The starting design is a 123-residue nanobody (VHH), modelled against a biotin/lipoyl-binding protein from Phytoplasma.

Target sequence: MYELKFADIGEGINEGTVLTWNCKVGDKVKEGDVLVIVETDKLQADITAPKTGTITKIGYQEGENVNVGDVLAVIEEE

Starting nanobody: DVQLVESGGGLVQPGGSLRLSCAASGRTSGLEAMGWFRQAPGKEREFIGAIWIENGQLYYALSEYGRFTISRDNSKNTLYLQMNSLRPEDTAVYYCAAARGTDYKDQGAYAYWGQGTLVTVSS

Here is the predicted structure of the unmutated complex.
């Protein structure tokens, strides 16, 4: 089990908004796939899969606010 | 040490596209991030975007979102910047940069820089 978090990227950024999910629960994803796009007031983050596996949970919907450290998705590793 | 060499710059018409490459060589193990910056004449150096090496996550400056895309090759030793819908204001020297160590997410954290490649957008 791997928890995909909205990582601390510095720049004084503490939160962002989920713009787009490119996957859903049940999808098989490969390392490097862009899974979710989060926009902040300074940067856009393209959050990628760190490991190949299956999405077992998505914690936020498009349009929701997320904080640094929040779990965006859960991946069951292969 | 790490050596970064940019290539792919040149003259392009407004509305055009260009792909820049940054080849990394030397002691590349332990690099935390690689990124692209640019500096137009008379302006401060400007962050474009970066990739964090360990997790492959991509970060872009909001001002350039949608037109520029960062990717890397399967070997992860070459970083690309695909630039689309180019405008005269994109004219600048484009720099590749790399960071070693922890928590380096701004231009001041980048220890290694390429020589730059000039992109000129002009009709």
């Amino acid at each position: 089990m791997y928890e995909l978090k909205f990582a601390d990227i510095g720049e004084g950024i503490n939160e962002g908004t989920v713009l787009t999910w490119n996957c859903k629960v049940g999808d098989k994803v490969k390392e490097g796939d862009v899974l979710v796009i989060v926009e902040t007031d300074k940067l856009q983050a393209d959050i990628t899969a760190p490991k190949t596996g299956t999405i077992t949970k998505i914690g936020y919907q498009e349009g929701e606010n997320v904080n640094v450290g929040d779990v965006l998705a859960v991946i069951e590793e292969e | 040490d790490v050596q970064l060499v940019e290539s792919g710059g040149g003259l392009v018409q407004p509305g055009g596209s260009l792909r820049l490459s940054c080849a990394a060589s030397g002691r590349t193990s332990g690099l935390e991030a690689m990124g692209w910056f640019r500096q137009a004449p008379g302006k401060e150096r400007e962050f474009i975007g970066a990739i964090w090496i360990e997790n492959g996550q991509l970060y872009y400056a909001l001002s350039e979102y949608g037109r520029f895309t960062i990717s890397r090759d399967n070997s992860k030793n070459t970083l690309y910047l695909q630039m689309n819908s180019l405008r005269p204001e994109d004219t600048a020297v484009y720099y590749c940069a790399a960071a070693r160590g922890t928590d380096y997410k701004d231009q001041g954290a980048y220890a290694y820089w390429g020589q730059g490649t000039l992109v000129t957008v002009s009709s």

Every structure and binding change here is computed, not measured. Numbering runs sequentially along each chain, without an antibody scheme, and residues are the binder's unless labelled as the target's.

The nanobody lies along a target strand, with Leu58 and Tyr60 hydrogen bonding backbone to backbone with target Asp46 and Gln44. In CDR2, Gln57 rests on target Ile47, and Tyr59 on target Ile9 and Ala45. Framework residues Phe47, Leu62 and Tyr65 gather around target Leu43 and Gln44.

## Candidate 1

Q: Do G56S and L58F together hurt binding?

A: No, predicted binding is essentially unchanged. Both CDR2 positions keep their backbone hydrogen bonds, while Phe58 leans on target Thr48 instead of Asp46. The starting design remains the incumbent, the best so far.

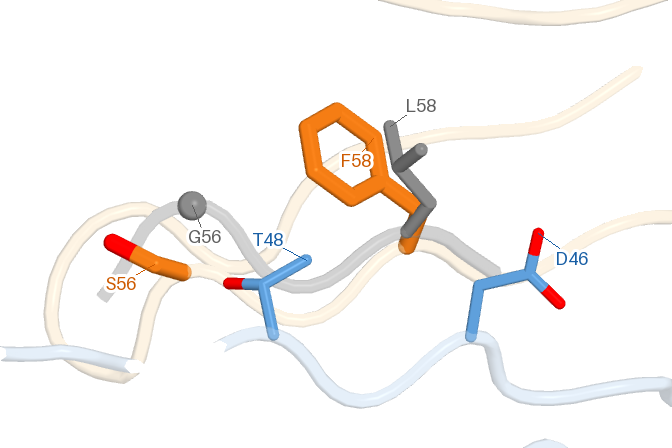
G56S and L58F beside target Asp46 and Thr48, with old side chains gray, new ones orange and target residues blue. These views use one predicted model apiece and draw its polar contacts as dashes; the discussion ignores those that don't recur across predictions.

## Candidate 2

Q: What do L58T and A111Q do to binding?

A: They impair predicted binding. Leu58 pairs with target Asp46, whereas Ala111 in CDR3 has no regular partner. The mutant cannot be placed reliably, and neither mutation can be blamed alone.

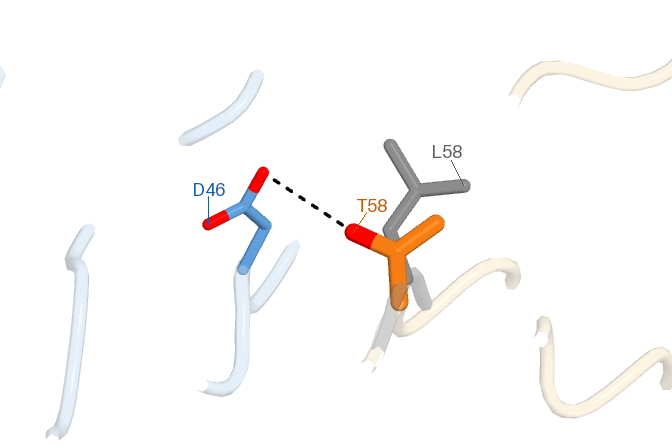
L58T beside target Asp46.

## Candidate 3

Q: How would binding shift with L58Q?

A: It is predicted to weaken. No dependable pose emerges, but a polar amide may be a poor substitute for leucine's hydrocarbon against target Asp46.

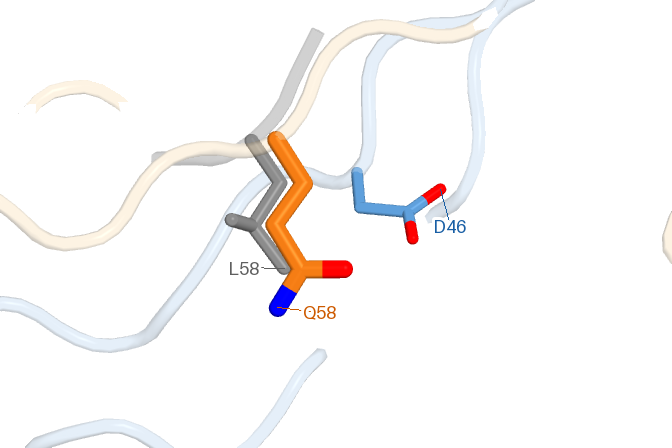
L58Q beside target Asp46.

## Candidate 4

Q: Say we add N55H and Y59T. Gain, loss or no real change?

A: A predicted loss, with the pose uncertain. Asn55 only grazes target Thr48, while Tyr59 covers target Ile9 and Ala45. Removing that ring is a plausible cause, though the pair leaves it unproven.

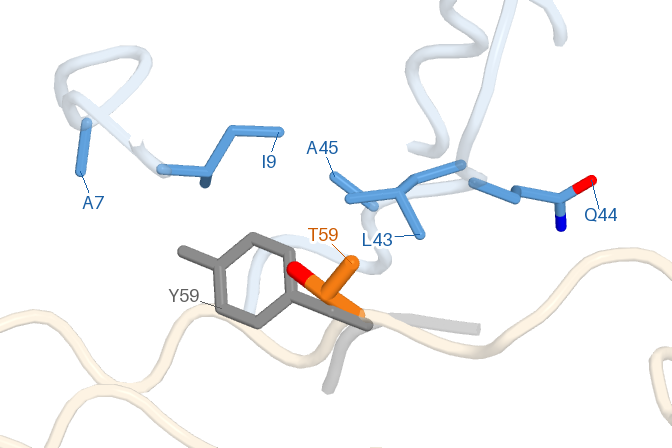
Y59T near target Ile9, Leu43 and Ala45.

## Candidate 5

Q: Imagine the incumbent with only K105E changed. How does affinity compare?

A: Predicted affinity is comparable. Lys105 in CDR3 brushes target Glu11, while Glu105 forms a salt bridge with target Lys42. The new charge pair brings no clear advantage, so lysine stays.

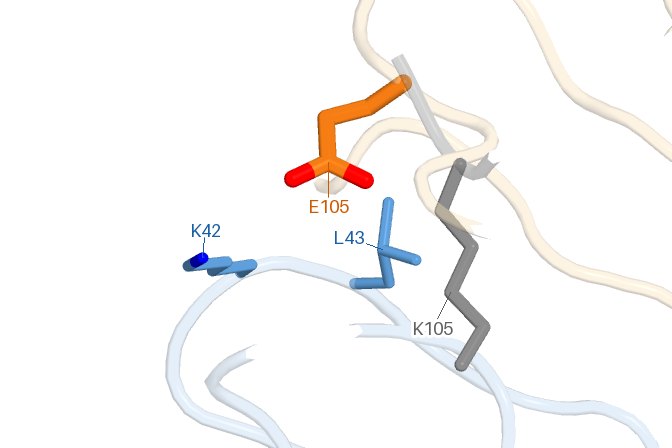
K105E near target Lys42 and Leu43, with the old binder overlaid on the new pose.

## Candidate 6

Q: What happens if we introduce Y104I?

A: Predicted binding increases, making this the incumbent. Tyr104 has no steady contact, but Ile104 meets target Leu43 and makes a backbone hydrogen bond to target Glu11, which Asp103 now also touches. A smaller hydrophobic side chain may let CDR3 settle closer.

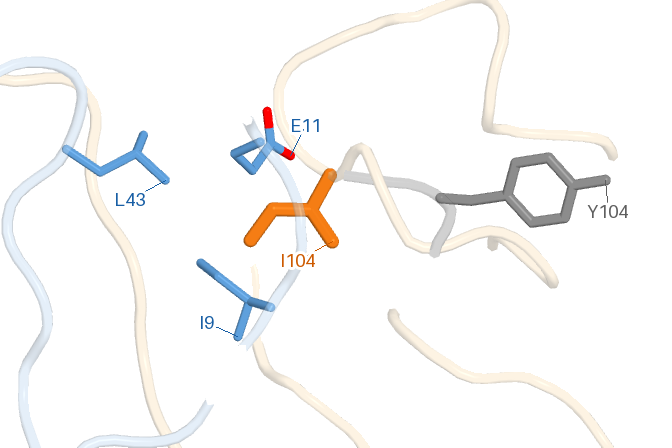
Y104I near target Ile9, Glu11 and Leu43, with the old binder overlaid on the new pose.

## Candidate 7

Q: Does L58V hurt binding?

A: Yes, modelled binding suffers, and the pose becomes unreliable. Valine is hydrophobic but shorter than leucine and branched next to the backbone, so shape seems to matter opposite target Asp46.

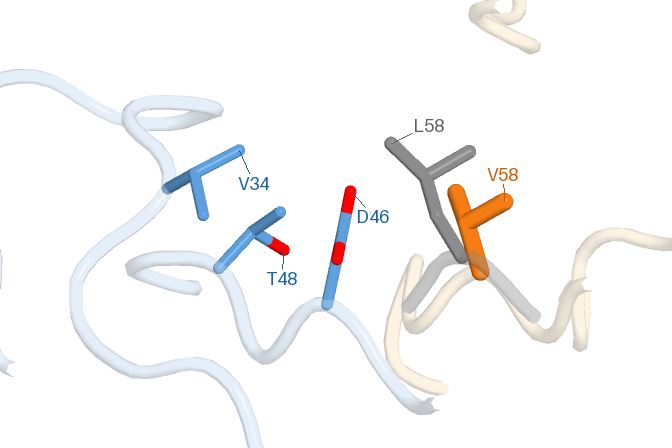
L58V near target Val34, Asp46 and Thr48.

## Candidate 8

Q: What does T102S do to binding?

A: It leaves predicted binding about the same and is not kept. Either residue only skims the target loop around Ile9. Ile104 loses its contact with target Leu43 at no evident cost.

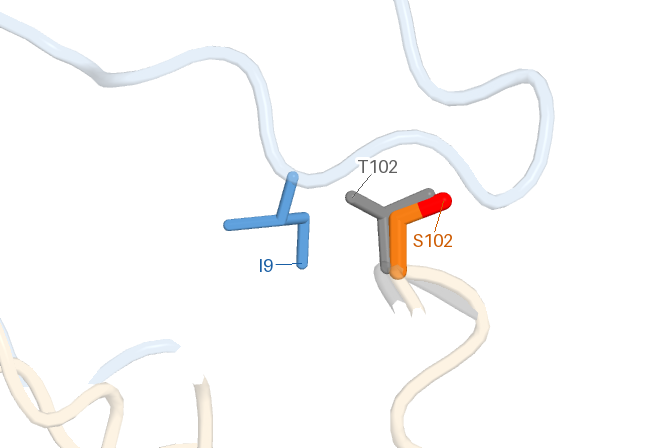
T102S beside target Ile9.

## Candidate 9

Q: How would binding shift with Y59W and T102V?

A: No real shift is predicted, so the incumbent stands. Trp59 keeps tyrosine's contacts with target Ile9, Leu43 and Ala45 and reaches target Phe6, while Val102 stays peripheral. Asp103 and Ile104 trade target Glu11 and Leu43 for Ile9, so gains and losses may cancel.

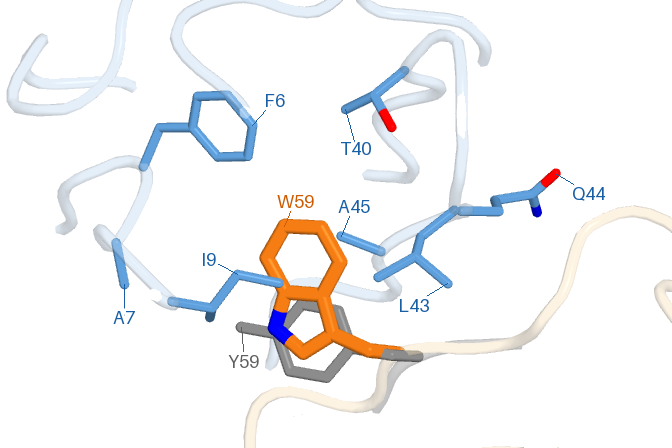
Y59W among target Phe6, Ile9, Leu43 and Ala45.

## Candidate 10

Q: Say we make Y59M. Gain, loss or no real change?

A: A computed loss, without a trustworthy pose. Flexible methionine probably cannot cover the nonpolar patch of target Ile9, Leu43 and Ala45 as a flat ring does.

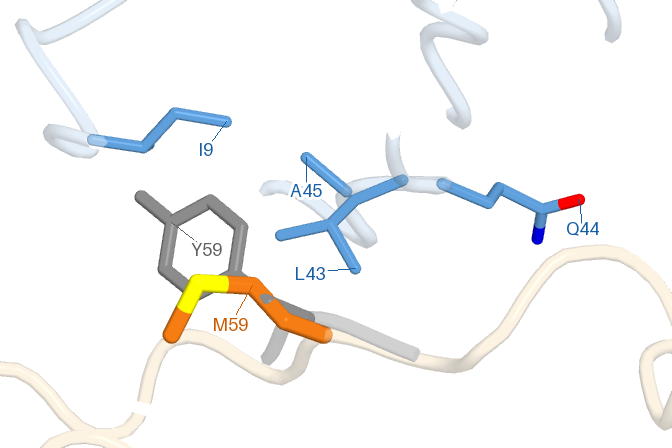
Y59M near target Ile9, Leu43 and Ala45.

## Candidate 11

Q: Picture the incumbent with Y59F alone. How does affinity compare?

A: Expected affinity is roughly unchanged, and tyrosine stays. Phe59 holds target Ile9 and Ala45 but not Leu43, and Asp103 leaves target Glu11. The ring appears to matter more than its hydroxyl.

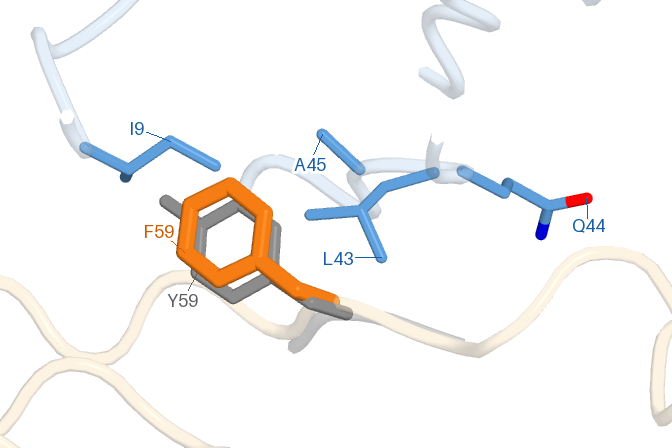
Y59F near target Ile9, Leu43 and Ala45.

## Candidate 12

Q: What happens if we introduce I104T?

A: Predicted binding decreases, and the binder's placement is unclear. Threonine branches like isoleucine but is smaller and polar, which probably suits the surface around target Leu43 less well.

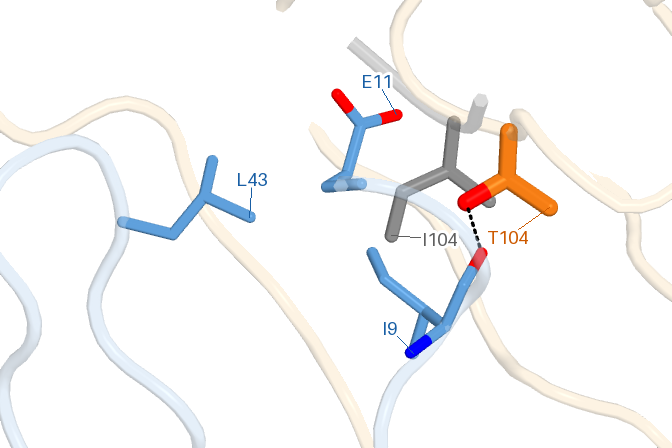
I104T near target Ile9, Glu11 and Leu43.

## Candidate 13

Q: Do Q57F and K105L together hurt binding?

A: No, they greatly improve predicted binding, and both join the incumbent. Phe57 keeps glutamine's contact with target Ile47 and adds Leu4, a hydrophobic pair well suited to a ring. Leu105 retains target Glu11 and Leu43 and adds Lys42.

The gain comes even though positions 104 and 105 lose their backbone hydrogen bonds to target Glu11, and Ile104 leaves target Leu43. Better nonpolar packing is a likely reason, but this candidate cannot divide the credit.

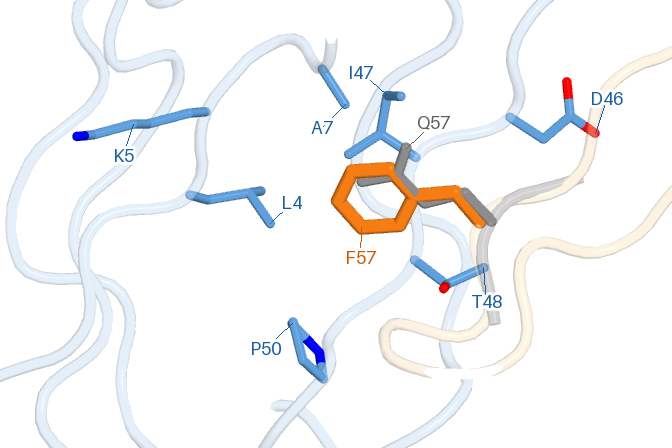
Q57F near target Leu4, Ala7 and Ile47.

## Candidate 14

Q: What does G101T do to binding?

A: It enhances predicted binding and is carried forward. Neither residue at this CDR3 position holds the target, so direct contacts do not explain it. Elsewhere, Trp52 gains target Ala7, Leu58 stops resting on target Asp46, and Asp103 parts from target Glu11, possibly easing repulsion between the two acids.

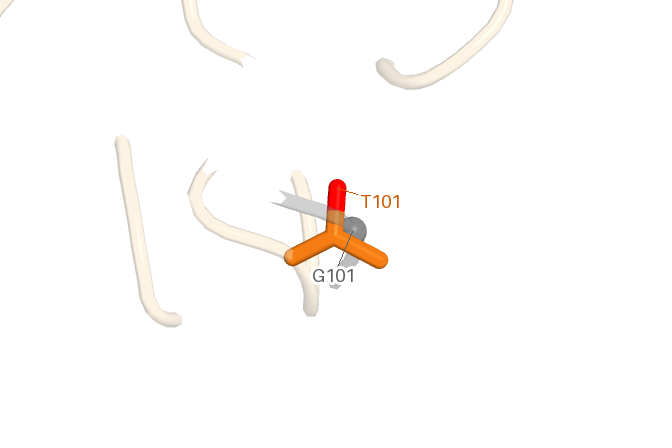
G101T, with no target residue close enough to draw.

## Candidate 15

Q: How would binding shift with L58I?

A: It is expected to weaken. The backbone bond to target Asp46 survives, so the contacts offer no explanation. Isoleucine does share beta branching with valine and threonine, suggesting that this shape fits poorly here.

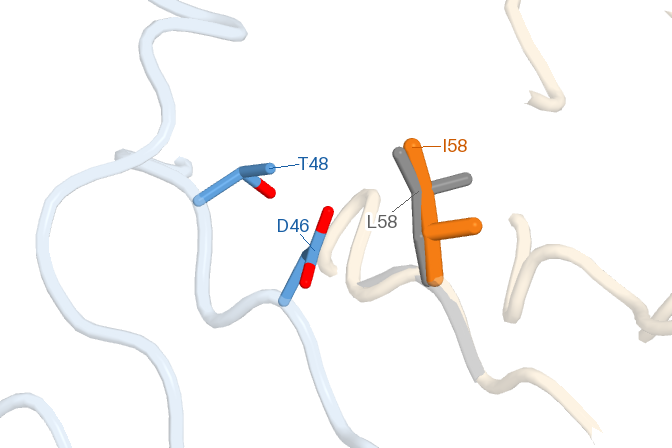
L58I beside target Asp46 and Thr48.

## Candidate 16

Q: Say we add L58Y and T102W. Gain, loss or no real change?

A: No real change is predicted, and neither is kept. Tyr58 preserves the strand pairing and touches target Thr48, while Trp102 hydrogen bonds to the backbone of target Ile9. However, Ile104 leaves that residue, and Asp103 replaces Asp106 near the like-charged target Glu11. Added contacts need not add up to a gain.

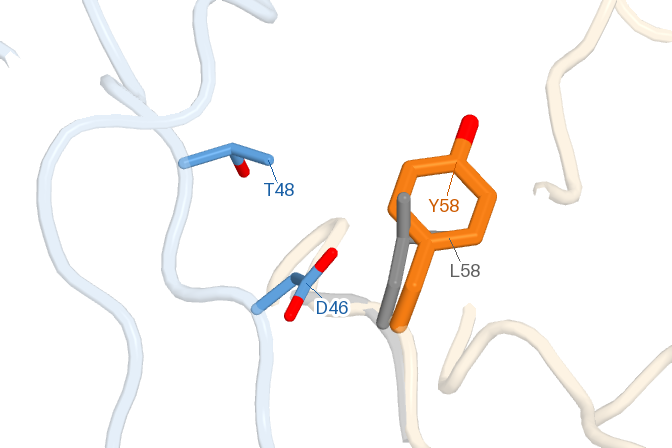
L58Y beside target Asp46 and Thr48.

## Candidate 17

Q: Imagine the incumbent with only D103V changed. How does affinity compare?

A: Modelled affinity is lower. Both residues make only glancing contact around target Ile9, but neighbouring Ile104 loses its hold there. Aspartate may help shape CDR3.

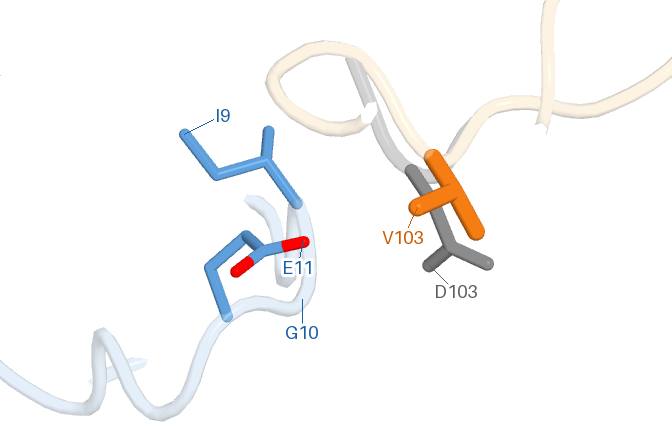
D103V near target Ile9, Gly10 and Glu11.

## Candidate 18

Q: What happens if we introduce W52L?

A: Predicted binding increases, giving a new incumbent. Leu52 in CDR2 keeps target Ile9 and gives up Ala7. Meanwhile Phe47 meets target Leu43, Asn55 meets target Pro50, and Thr102 hydrogen bonds to the backbone of target Asp8. Less bulk may let the surrounding surface seat better.

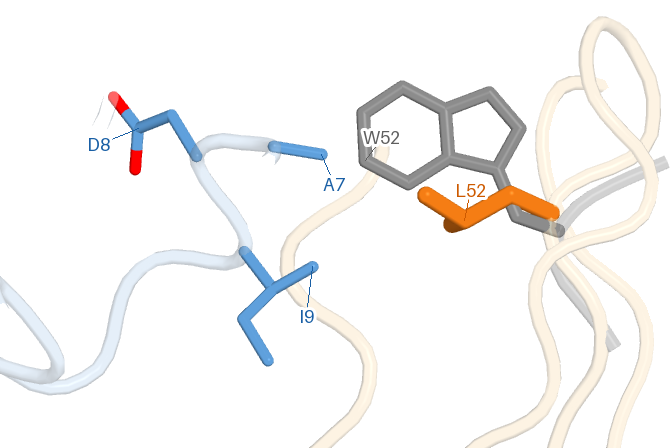
W52L near target Ala7, Asp8 and Ile9.

## Candidate 19

Q: Does F57M hurt binding?

A: Yes, predicted binding falls sharply. Met57 still reaches target Leu4 and Ile47 but swaps Ala7 for Thr48. Despite new contacts along the paired strand, Leu52, Asn55 and Thr102 lose target Ile9, Pro50 and Asp8, respectively. The rigid ring seems to anchor the wider interface, and Phe57 stays.

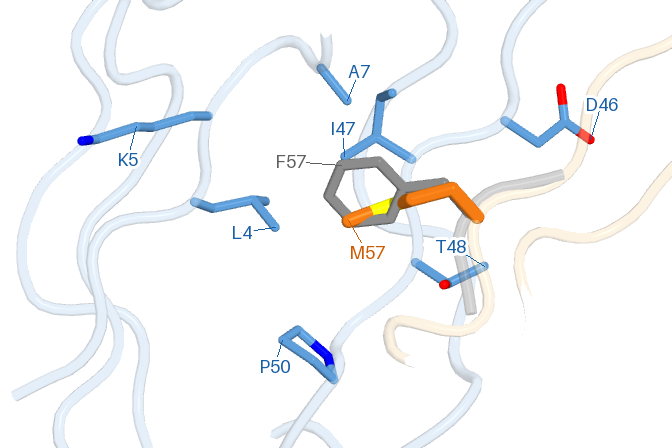
F57M near target Leu4, Ala7, Ile47 and Thr48.

## What the target wants

Candidate 18 is the best overall. It carries W52L, Q57F, G101T, Y104I and K105L, has a confidently modelled interface, and is predicted to bind far better than the start.

Final nanobody: DVQLVESGGGLVQPGGSLRLSCAASGRTSGLEAMGWFRQAPGKEREFIGAILIENGFLYYALSEYGRFTISRDNSKNTLYLQMNSLRPEDTAVYYCAAARTTDILDQGAYAYWGQGTLVTVSS

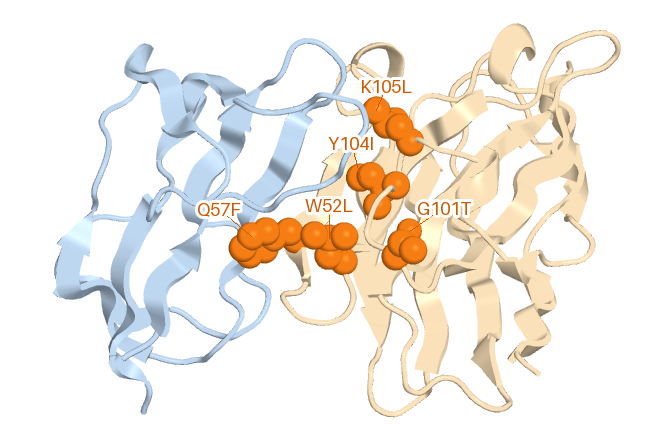
The final complex, with the target pale blue, the binder pale orange and side chains that differ from the start as orange spheres.

The predictions favor backbone pairing of Leu58 and Tyr60 with target Asp46 and Gln44, surrounded by hydrophobic packing. Position 57 does best with phenylalanine against target Leu4, Ala7 and Ile47. Position 59 prefers an aromatic ring over target Ile9 and Ala45. Position 58 suits leucine and appears to tolerate aromatics.

Around that core, they favor Leu52 and Ile104 over bulkier rings beside target Ile9, and threonine over glycine at 101. Leu105 fits against target Glu11, Lys42 and Leu43, though its own contribution is untested, and position 102 seems permissive.

The changes to avoid, by these predictions, are methionine in place of the rings at 57 and 59, glutamine or beta-branched residues at 58, valine at 103 and threonine at 104.